# Notebook: Redesigning a Binder for a Drosophila Peptidase S1 Domain Protein

The target was Peptidase S1 domain-containing protein from Drosophila ananassae.

Target sequence: MTKGTVINERFLLTKAQDMSDDPNAIEVTMVDSTGSYEFLVDMVLKHPEYQAGYENDIALLRLSSPLPSTVKPICLIINPEYKKKMADLKYSFIINENNNALRKEVGRLTSDQCATRIGKPIDQNQFCVTIPLGTKYGSPGDVIGLDLNDAGKHMFVITGFASYSSNGITIVTDVVKHTEWIAESSRKY

Starting binder sequence: MSLFDDEDDLLEEVLEFLRRLLEEDDDDDDFVVFMRRKVKDKDGKPRWVYVFVIYRGGKYYIIKIRV

Computed backbone of the complex, before any changes:
């Protein structure tokens, strides 16, 4: 089990879409109850197989100075045993429905079911979930995650970034299938 | 897709979103929410801002990334 939210105090995990390739063009601000804090970005690392729009739509930003230690990373799933169980788990999605934030449990579909719904195959590094009742296209909270119990501790684990919705489903970039790239990149740099 | 006049307006929306989420969720569960919004810069041109709302250990952190 690995940690990241922010993968660690130096790296932010985000979507590659629309992200500038020039670190100096990116402005990062953290806001908490005590104030607003700015951080410089010194590296932008889009996934090497990112294809404009949707495929491998994931990137890392390296901060030139670390986030405060009070910012706790969230966990990523690296353990192969958890990876094997991912299709059977219950996922949650936070949506904005008329300015109400609601946590909704969603069902993950198989790759064949996703392909049938949208009329074409999805990428091997994507999955899809059913759209919760009442969700608008482009749902807020593009993060999909799990509540896991590991060694008696509850953890929220990020598993996906939503990309788009079509025909009653949401297509999601699979963060779990990118965890080796995330871990290697954040360690190497 | 909404277009905000400045980042203060965006921050107000994000804080209200967080407040409502915490009221609707009775649990102490940690969470991460990612969203993106368009915000006008000084020249009136829209820029994307990516927002992570992080709730951990009873505290919140908002990370805004102007892309």
């Amino acid at each position: 089990m690995t940690k990241g939210t922010v993968i660690n105090e130096r790296f932010l995990l985000t979507k590659a879409q629309d992200m500038s390739d020039d670190p100096n063009a990116i402005e990062v601000t953290m806001v908490d109850s005590t104030g607003s804090y700015e951080f410089l970005v010194d590296m932008v690392l889009k996934h090497p197989e990112y294809q404009a729009g949707y495929e491998n739509d994931i990137a890392l930003l390296r901060l030139s100075s670390p986030l405060p230690s009070t910012v706790k990373p969230i966990c990523l799933i690296i353990n192969p045993e958890y990876k094997k169980k991912m299709a059977d788990l219950k996922y949650s999605f936070i949506i904005n429905e008329n300015n109400n934030a609601l946590r909704k449990e969603v069902g993950r579909l198989t790759s064949d079911q996703c392909a049938t719904r949208i009329g074409k195959p999805i990428d091997q590094n994507q999955f899809c979930v059913t759209i919760p009742l009442g969700t608008k296209y482009g749902s807020p909270g593009d993060v999909i995650g799990l509540d896991l119990n590991d060694a008696g501790k509850h953890m929220f684990v990020i598993t996906g970034f939503a990309s788009y919705s079509s025909n009653g489903i949401t297509i999601v970039t699979d963060v779990v299938k990118h965890t080796e790239w995330i871990a290697e990149s954040s360690r190497k740099y | 897709m909404s277009l905000f006049d400045d980042e203060d307006d965006l921050l107000e929306e994000v804080l209200e979103f967080l407040r409502r989420l915490l009221e609707e969720d009775d649990d102490d569960d940690d969470f991460v929410v990612f969203m993106r919004r368009k915000v006008k810069d000084k020249d009136g041109k829209p820029r994307w801002v990516y927002v992570f709302v992080i709730y951990r250990g009873g505290k919140y952190y908002i990370i805004k990334i102007r892309v």

The structures and binding effects in this notebook were all computed from models; none was measured.

## 1. Ile65 to Asn

Mutation: Ile65 to Asn. Predicted binding: far weaker than the best design so far, which stayed as it was. Ile65 sat on the binder's third strand, against the target's Val28 and Leu61. With Asn there, the model found no reliable placement for the binder, so no new contacts could be read. A likely reason is that a polar amide is a poor replacement for an aliphatic side chain facing Val and Leu.

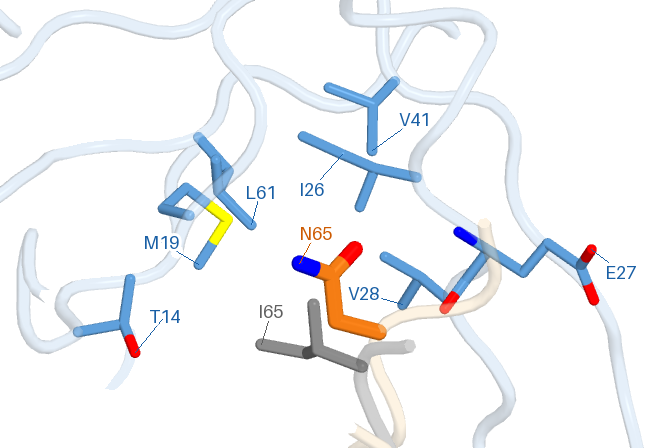
Ile65 to Asn, laid onto the earlier design's pose, near target residues Val28 and Leu61; the old side chain is gray, the new one orange and the target's residues blue. Each close-up shows one of several predicted models, with close polar atoms joined by dashes; a bond that most other predictions lack is treated as absent in the text.

## 2. Tyr50 to Trp

The Tyr50 to Trp variant was predicted to engage the target far less strongly than the best design so far, and it was set aside. Tyr50, on the binder's second strand, lay against the target's Lys15 and Met19, and its side chain hydrogen-bonded to the backbone of Gln17. The Trp variant gave no dependable pose. Trp is larger and lacks the tyrosine hydroxyl, so it may have been unable to keep both the packing and the hydrogen bond.

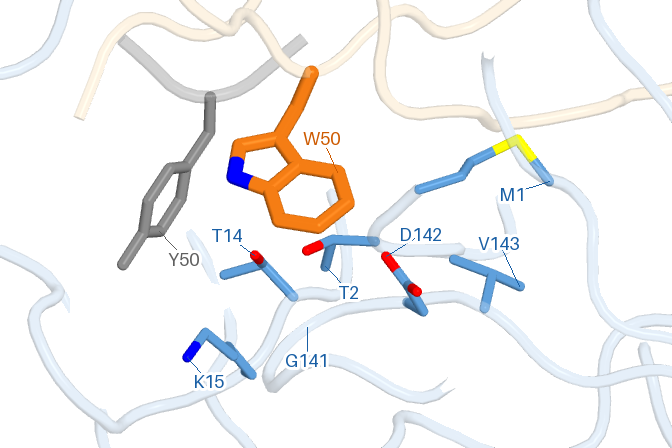
Tyr50 to Trp, with target residues Lys15, Gly141 and Val143 among those drawn.

## 3. Ile65 to Leu

Built into the best design so far, the Ile65 to Leu mutation was predicted to loosen binding by a large margin, and it was not kept. This was the same third-strand position as in the first variant, facing the target's Val28 and Leu61, and again the model gave no trustworthy pose. Leu is as greasy as Ile and has the same number of atoms, so lost greasiness cannot be the explanation here. The position may also be sensitive to side-chain shape.

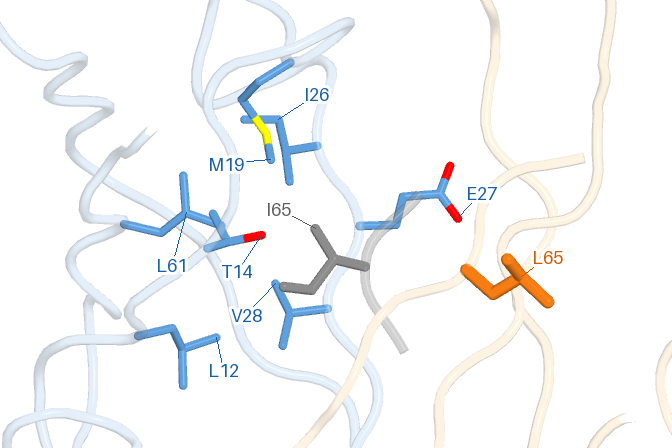
Ile65 to Leu, laid onto the earlier design's pose, near target residues Leu12, Val28 and Leu61.

## 4. Lys64 to Leu

Lys64 to Leu: the predicted call was better, and this variant became the best design so far. Lys64, on the third strand, paired backbone to backbone with the target's Thr29 and also rested its side chain there. Leu64 kept the backbone pairing, though the side-chain contact was no longer seen. On the first helix, Glu13 gained contact with the target's Asn99, and Phe17 with Asn100. Leu may simply suit this spot better than a charged side chain, but the contacts don't show why.

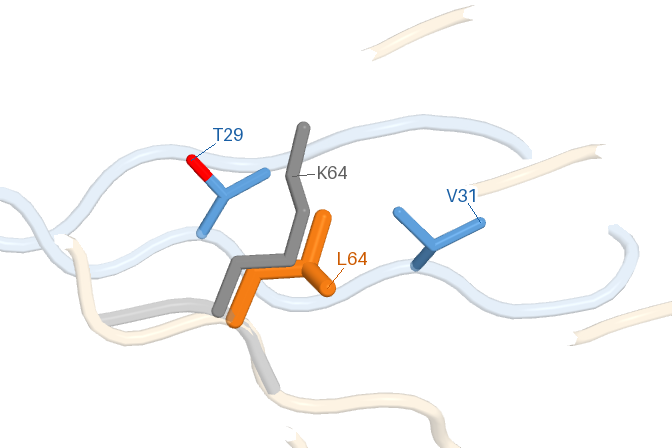
Lys64 to Leu, beside target residues Thr29 and Val31.

## 5. Arg66 to Lys

The Arg66 to Lys variant, set against the best design so far, was predicted to bind about equally well. The best design kept its Arg. At the end of the third strand, Arg66 paired through its backbone with the target's Glu27, lay against it and formed a salt bridge with it. Lys66 did all three. Both side chains are positively charged, which probably explains the tie, even though the helix contacts from Glu13 to Asn99 and from Phe17 to Asn100 disappeared.

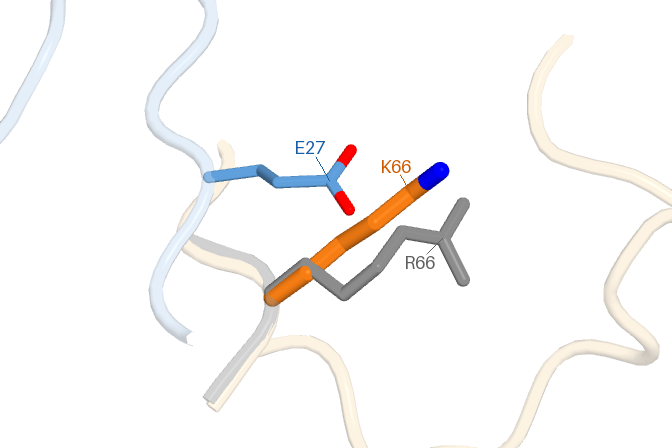
Arg66 to Lys, facing target residue Glu27.

## 6. Leu64 to Trp

Mutation: Leu64 to Trp. Predicted binding: far weaker than the best design so far, so Leu64 stayed. Trp64 held the backbone pairing with the target's Thr29 and added side-chain contact with it. Elsewhere, the binder's Arg66 lost its salt bridge with Glu27, and Glu13 and Phe17 lost their contacts with Asn99 and Asn100. New contacts from Arg20, Arg36 and Tyr61 did not make up for this in the prediction. The bulk of Trp may have disturbed its surroundings.

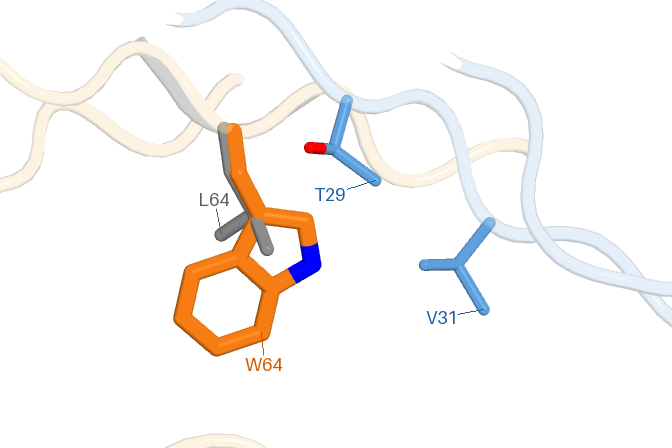
Leu64 to Trp, beside target residues Thr29 and Val31.

## 7. Ile62 to Tyr

The Ile62 to Tyr variant was predicted to engage the target less strongly than the best design so far, and it was dropped. Ile62, on the third strand, paired backbone to backbone with the target's Val31. Tyr62 kept that pairing and also covered Val31 with its side chain. In the same model, the binder's Leu11 lost its own contact with Val31, while Glu13 and Leu21 lost theirs with Asn99 and Ala101. The larger Tyr may have crowded out Leu11.

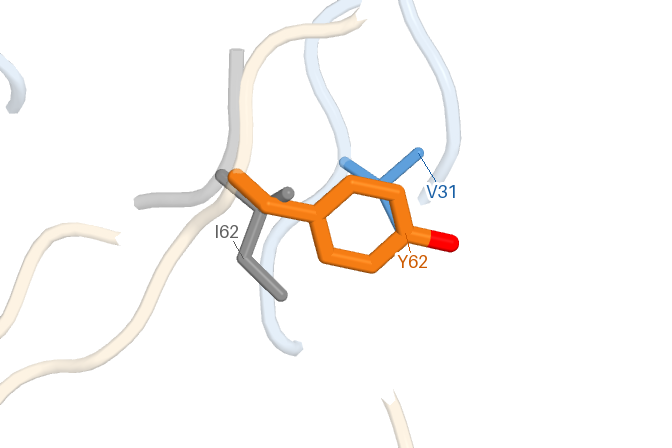
Ile62 to Tyr, beside target residue Val31.

## 8. Leu11 to Tyr

In the best design so far, the Leu11 to Tyr mutation was predicted to loosen binding by a large margin, and it was not carried forward. Leu11, on the first helix, rested on the target's Val31, and Tyr11 did too. Phe17 lost contact with the target's Asn100 and Tyr50 with Lys15, while Arg66 gained a hydrogen bond to Thr29. Tyr is bulkier and more polar than Leu, which may suit this spot less well, but the contacts alone do not account for so large a drop.

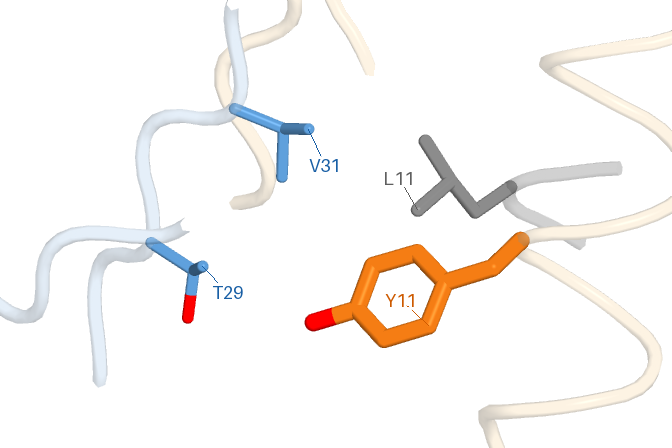
Leu11 to Tyr, near target residues Thr29 and Val31.

## 9. Ile62 to Ala

Ile62 to Ala: the predicted call was much worse, and Ile62 stayed in the best design so far. The backbone pairing with the target's Val31 survived, so it was not enough to preserve the predicted binding. Glu13, Leu21 and Phe34 of the binder lost contacts with Asn99, Ala101 and Phe161. Ala removes most of the greasy side chain, and the space left behind may have weakened the packing around it.

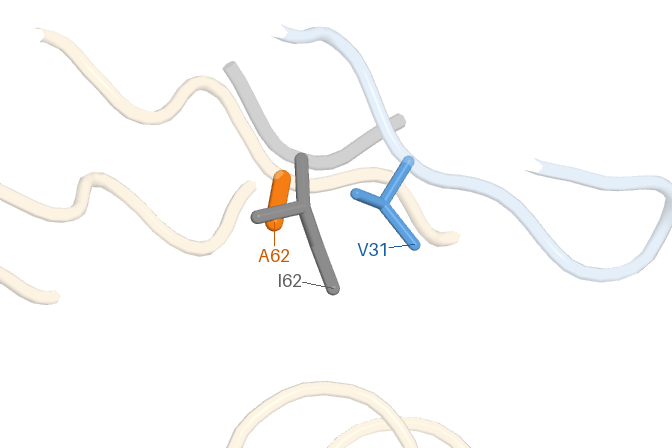
Ile62 to Ala, beside target residue Val31.

## 10. Met35 to Leu

The Met35 to Leu variant, set against the best design so far, was predicted to be a far weaker binder, and it was not adopted. Met35, on the first strand, made only marginal contact with the target's Gly141, and Leu35 made no steady contact at all. Phe17 and Leu21 on the helix also lost their contacts with Asn100 and Ala101, while Arg66 gained a hydrogen bond to Thr29. These small changes do not explain the size of the drop.

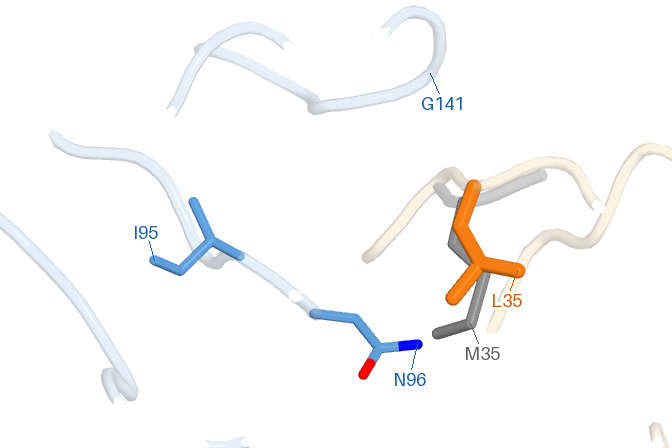
Met35 to Leu, near target residues Ile95, Asn96 and Gly141.

## 11. Asp25 to Ser

Mutation: Asp25 to Ser. Predicted binding: about the same as the best design so far, which was left unchanged. Asp25, in the loop after the first helix, only grazed the target's Arg103, and Ser25 did not reach it steadily. Phe17 lost its contact with Asn100, and Arg56 shifted from Lys72 to Ile74. Asp was contributing little contact here, so there was probably little to lose.

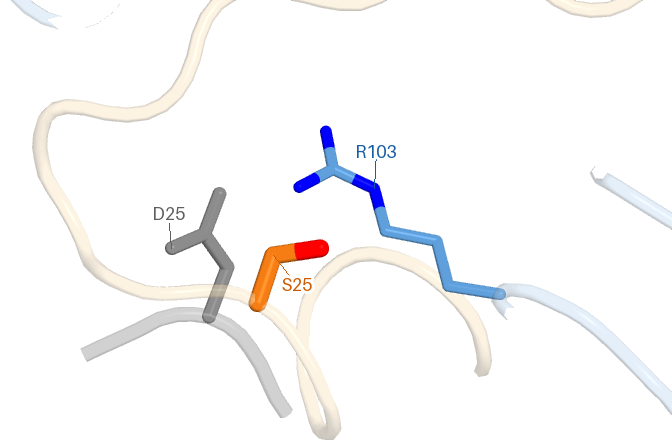
Asp25 to Ser, near target residue Arg103.

## 12. Phe34 to Leu

The Phe34 to Leu variant was predicted to engage the target far less strongly than the best design so far, and Phe34 was retained. On the first strand, Phe34 covered the target's Lys15, Gly141, Val143 and Phe161. Leu34 reached only Val143 and Phe161. Tyr50 also lost contact with Met19, and Val67 with Asp18. Leu is smaller and has no aromatic ring, so it probably covers too little of this patch.

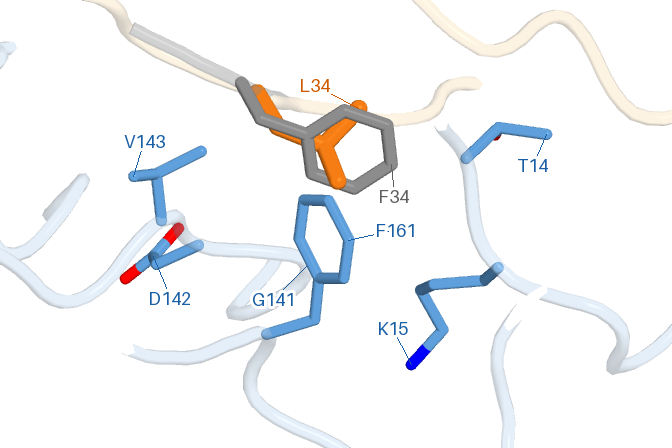
Phe34 to Leu, among target residues Lys15, Gly141, Val143 and Phe161.

## 13. Asp25 to Phe

Built into the best design so far, the Asp25 to Phe mutation was predicted to tighten binding, and this variant became the new best. Where Asp25 had only grazed Arg103, Phe25 lay against the target's Ile94, Arg103, His154 and Phe156. Nearby, the backbone of Asp28 gained a hydrogen bond to Lys153, and Asp30 gained backbone pairing with His154 and contact with Met155. A broad aromatic side chain probably suits this partly greasy, partly aromatic surface better than a small acid does.

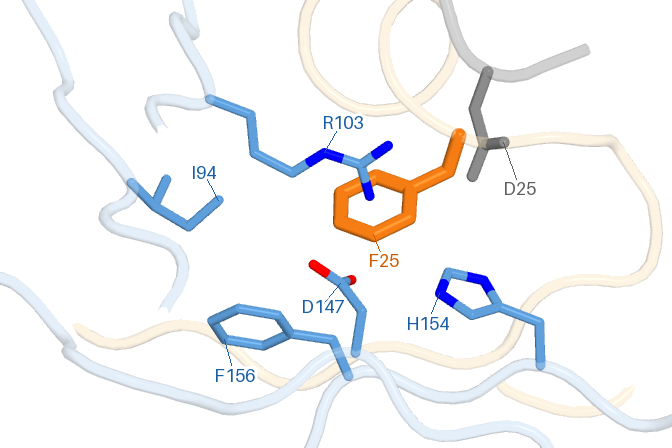
Asp25 to Phe, among target residues Ile94, Arg103, His154 and Phe156.

## 14. Arg20 to Gln, Tyr61 to Ser, Ile62 to Leu and Arg66 to Lys

Arg20 to Gln, Tyr61 to Ser, Ile62 to Leu and Arg66 to Lys, made together: the predicted call was better, and all four were carried forward. On the helix, Gln20 gave up Arg20's contact with the target's Ala101. On the third strand, Ser61 kept contact with Val71 but lost Tyr61's contacts with Asp32 and Thr70. Leu62 kept the backbone pairing with Val31 and added side-chain contact, while Lys66 preserved the salt bridge with Glu27. The binder's Glu7 now sat near Glu27, a pairing of like charges that is unlikely to help. Leu62's added contact may have contributed, but the gain belongs to the set; only Arg66 to Lys had been tried alone, with little effect in an earlier design.

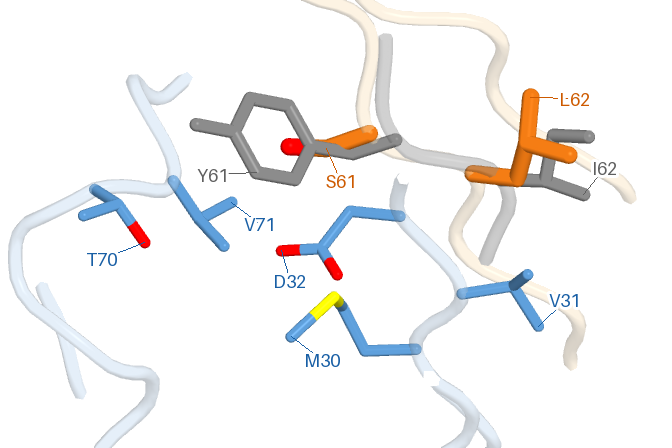
Tyr61 to Ser and Ile62 to Leu, among target residues Val31, Asp32, Thr70 and Val71.

## 15. Asp30 to Glu

The Asp30 to Glu variant, set against the best design so far, was predicted to be a far weaker binder, and Asp30 stayed. Asp30, on the first strand, formed a salt bridge with the target's Lys153, touched Met155 and paired through its backbone with His154 and Phe156. Glu30 kept every one of these contacts. Nearby, however, Asp28 lost its backbone hydrogen bond to Lys153. The longer Glu side chain may fit less well, but the contacts leave most of the drop unexplained.

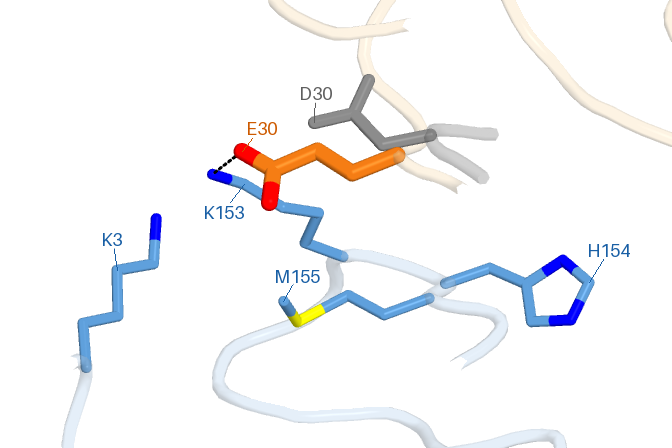
Asp30 to Glu, among target residues Lys153, His154 and Met155.

## 16. Phe31 to Ile

Mutation: Phe31 to Ile. Predicted binding: weaker than the best design so far, so Phe31 was retained. Phe31, on the first strand, made only light contact with the target's Phe156, and Ile31 did the same. Phe34 lost contact with Gly141 and Leu62 with Val31, while Phe17 and Leu21 gained contact with Ile94. Losing the aromatic ring beside Phe156 may have mattered, though the direct contact looked much the same.

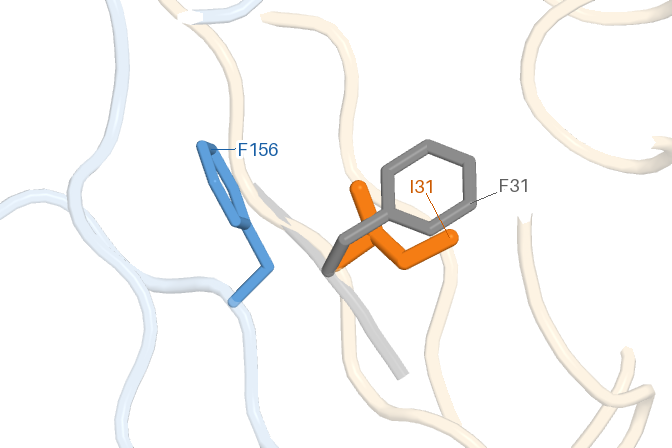
Phe31 to Ile, beside target residue Phe156.

## The overall best design

The four-mutation variant from entry 14 finished as the overall best, and it also carried Lys64 to Leu and Asp25 to Phe from earlier entries. It was predicted to bind far more strongly than the starting design.

Final binder sequence: MSLFDDEDDLLEEVLEFLRQLLEEFDDDDDFVVFMRRKVKDKDGKPRWVYVFVIYRGGKYSLILIKV

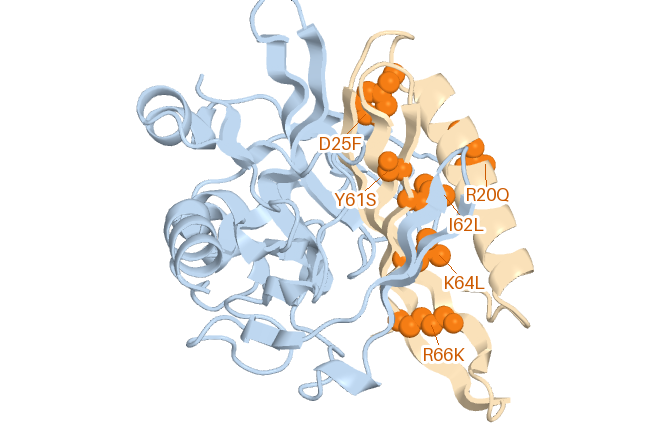
The whole final complex, with the target in pale blue, the binder in pale orange and the side chains that differ from the start as orange spheres.

## What this target wants from a binder

The predictions favor a binder whose third strand pairs with the target's Glu27, Thr29 and Val31. Along that strand, position 65 called for Ile, since both Asn and Leu fared far worse. Position 64 favored Leu over Lys, but not Trp. Position 62 favored a mid-sized aliphatic side chain: Ala and Tyr both lost ground, while Leu was accepted as part of a set. Position 66 needed a positive charge opposite Glu27 in the variants tried, and Arg and Lys served about equally well.

Elsewhere, the predictions favored Phe34 over the target's Lys15, Gly141, Val143 and Phe161, and Tyr50 beside Lys15, Met19 and Gln17. Phe25 was the choice near Ile94, Arg103 and Phe156, where Asp and Ser contributed little. Asp30 was favored over Glu opposite Lys153, and Leu11 over Tyr near Val31. Met35 and Phe31 were also best left alone, for reasons the contacts did not make clear.

The things to avoid were extra bulk at positions 11, 50, 62 and 64, and trimming at 34 and 62. Intact contacts were no guarantee either, as Asp30 to Glu showed. The separate effects of Gln20, Ser61 and Leu62 remain open because they were tried only together.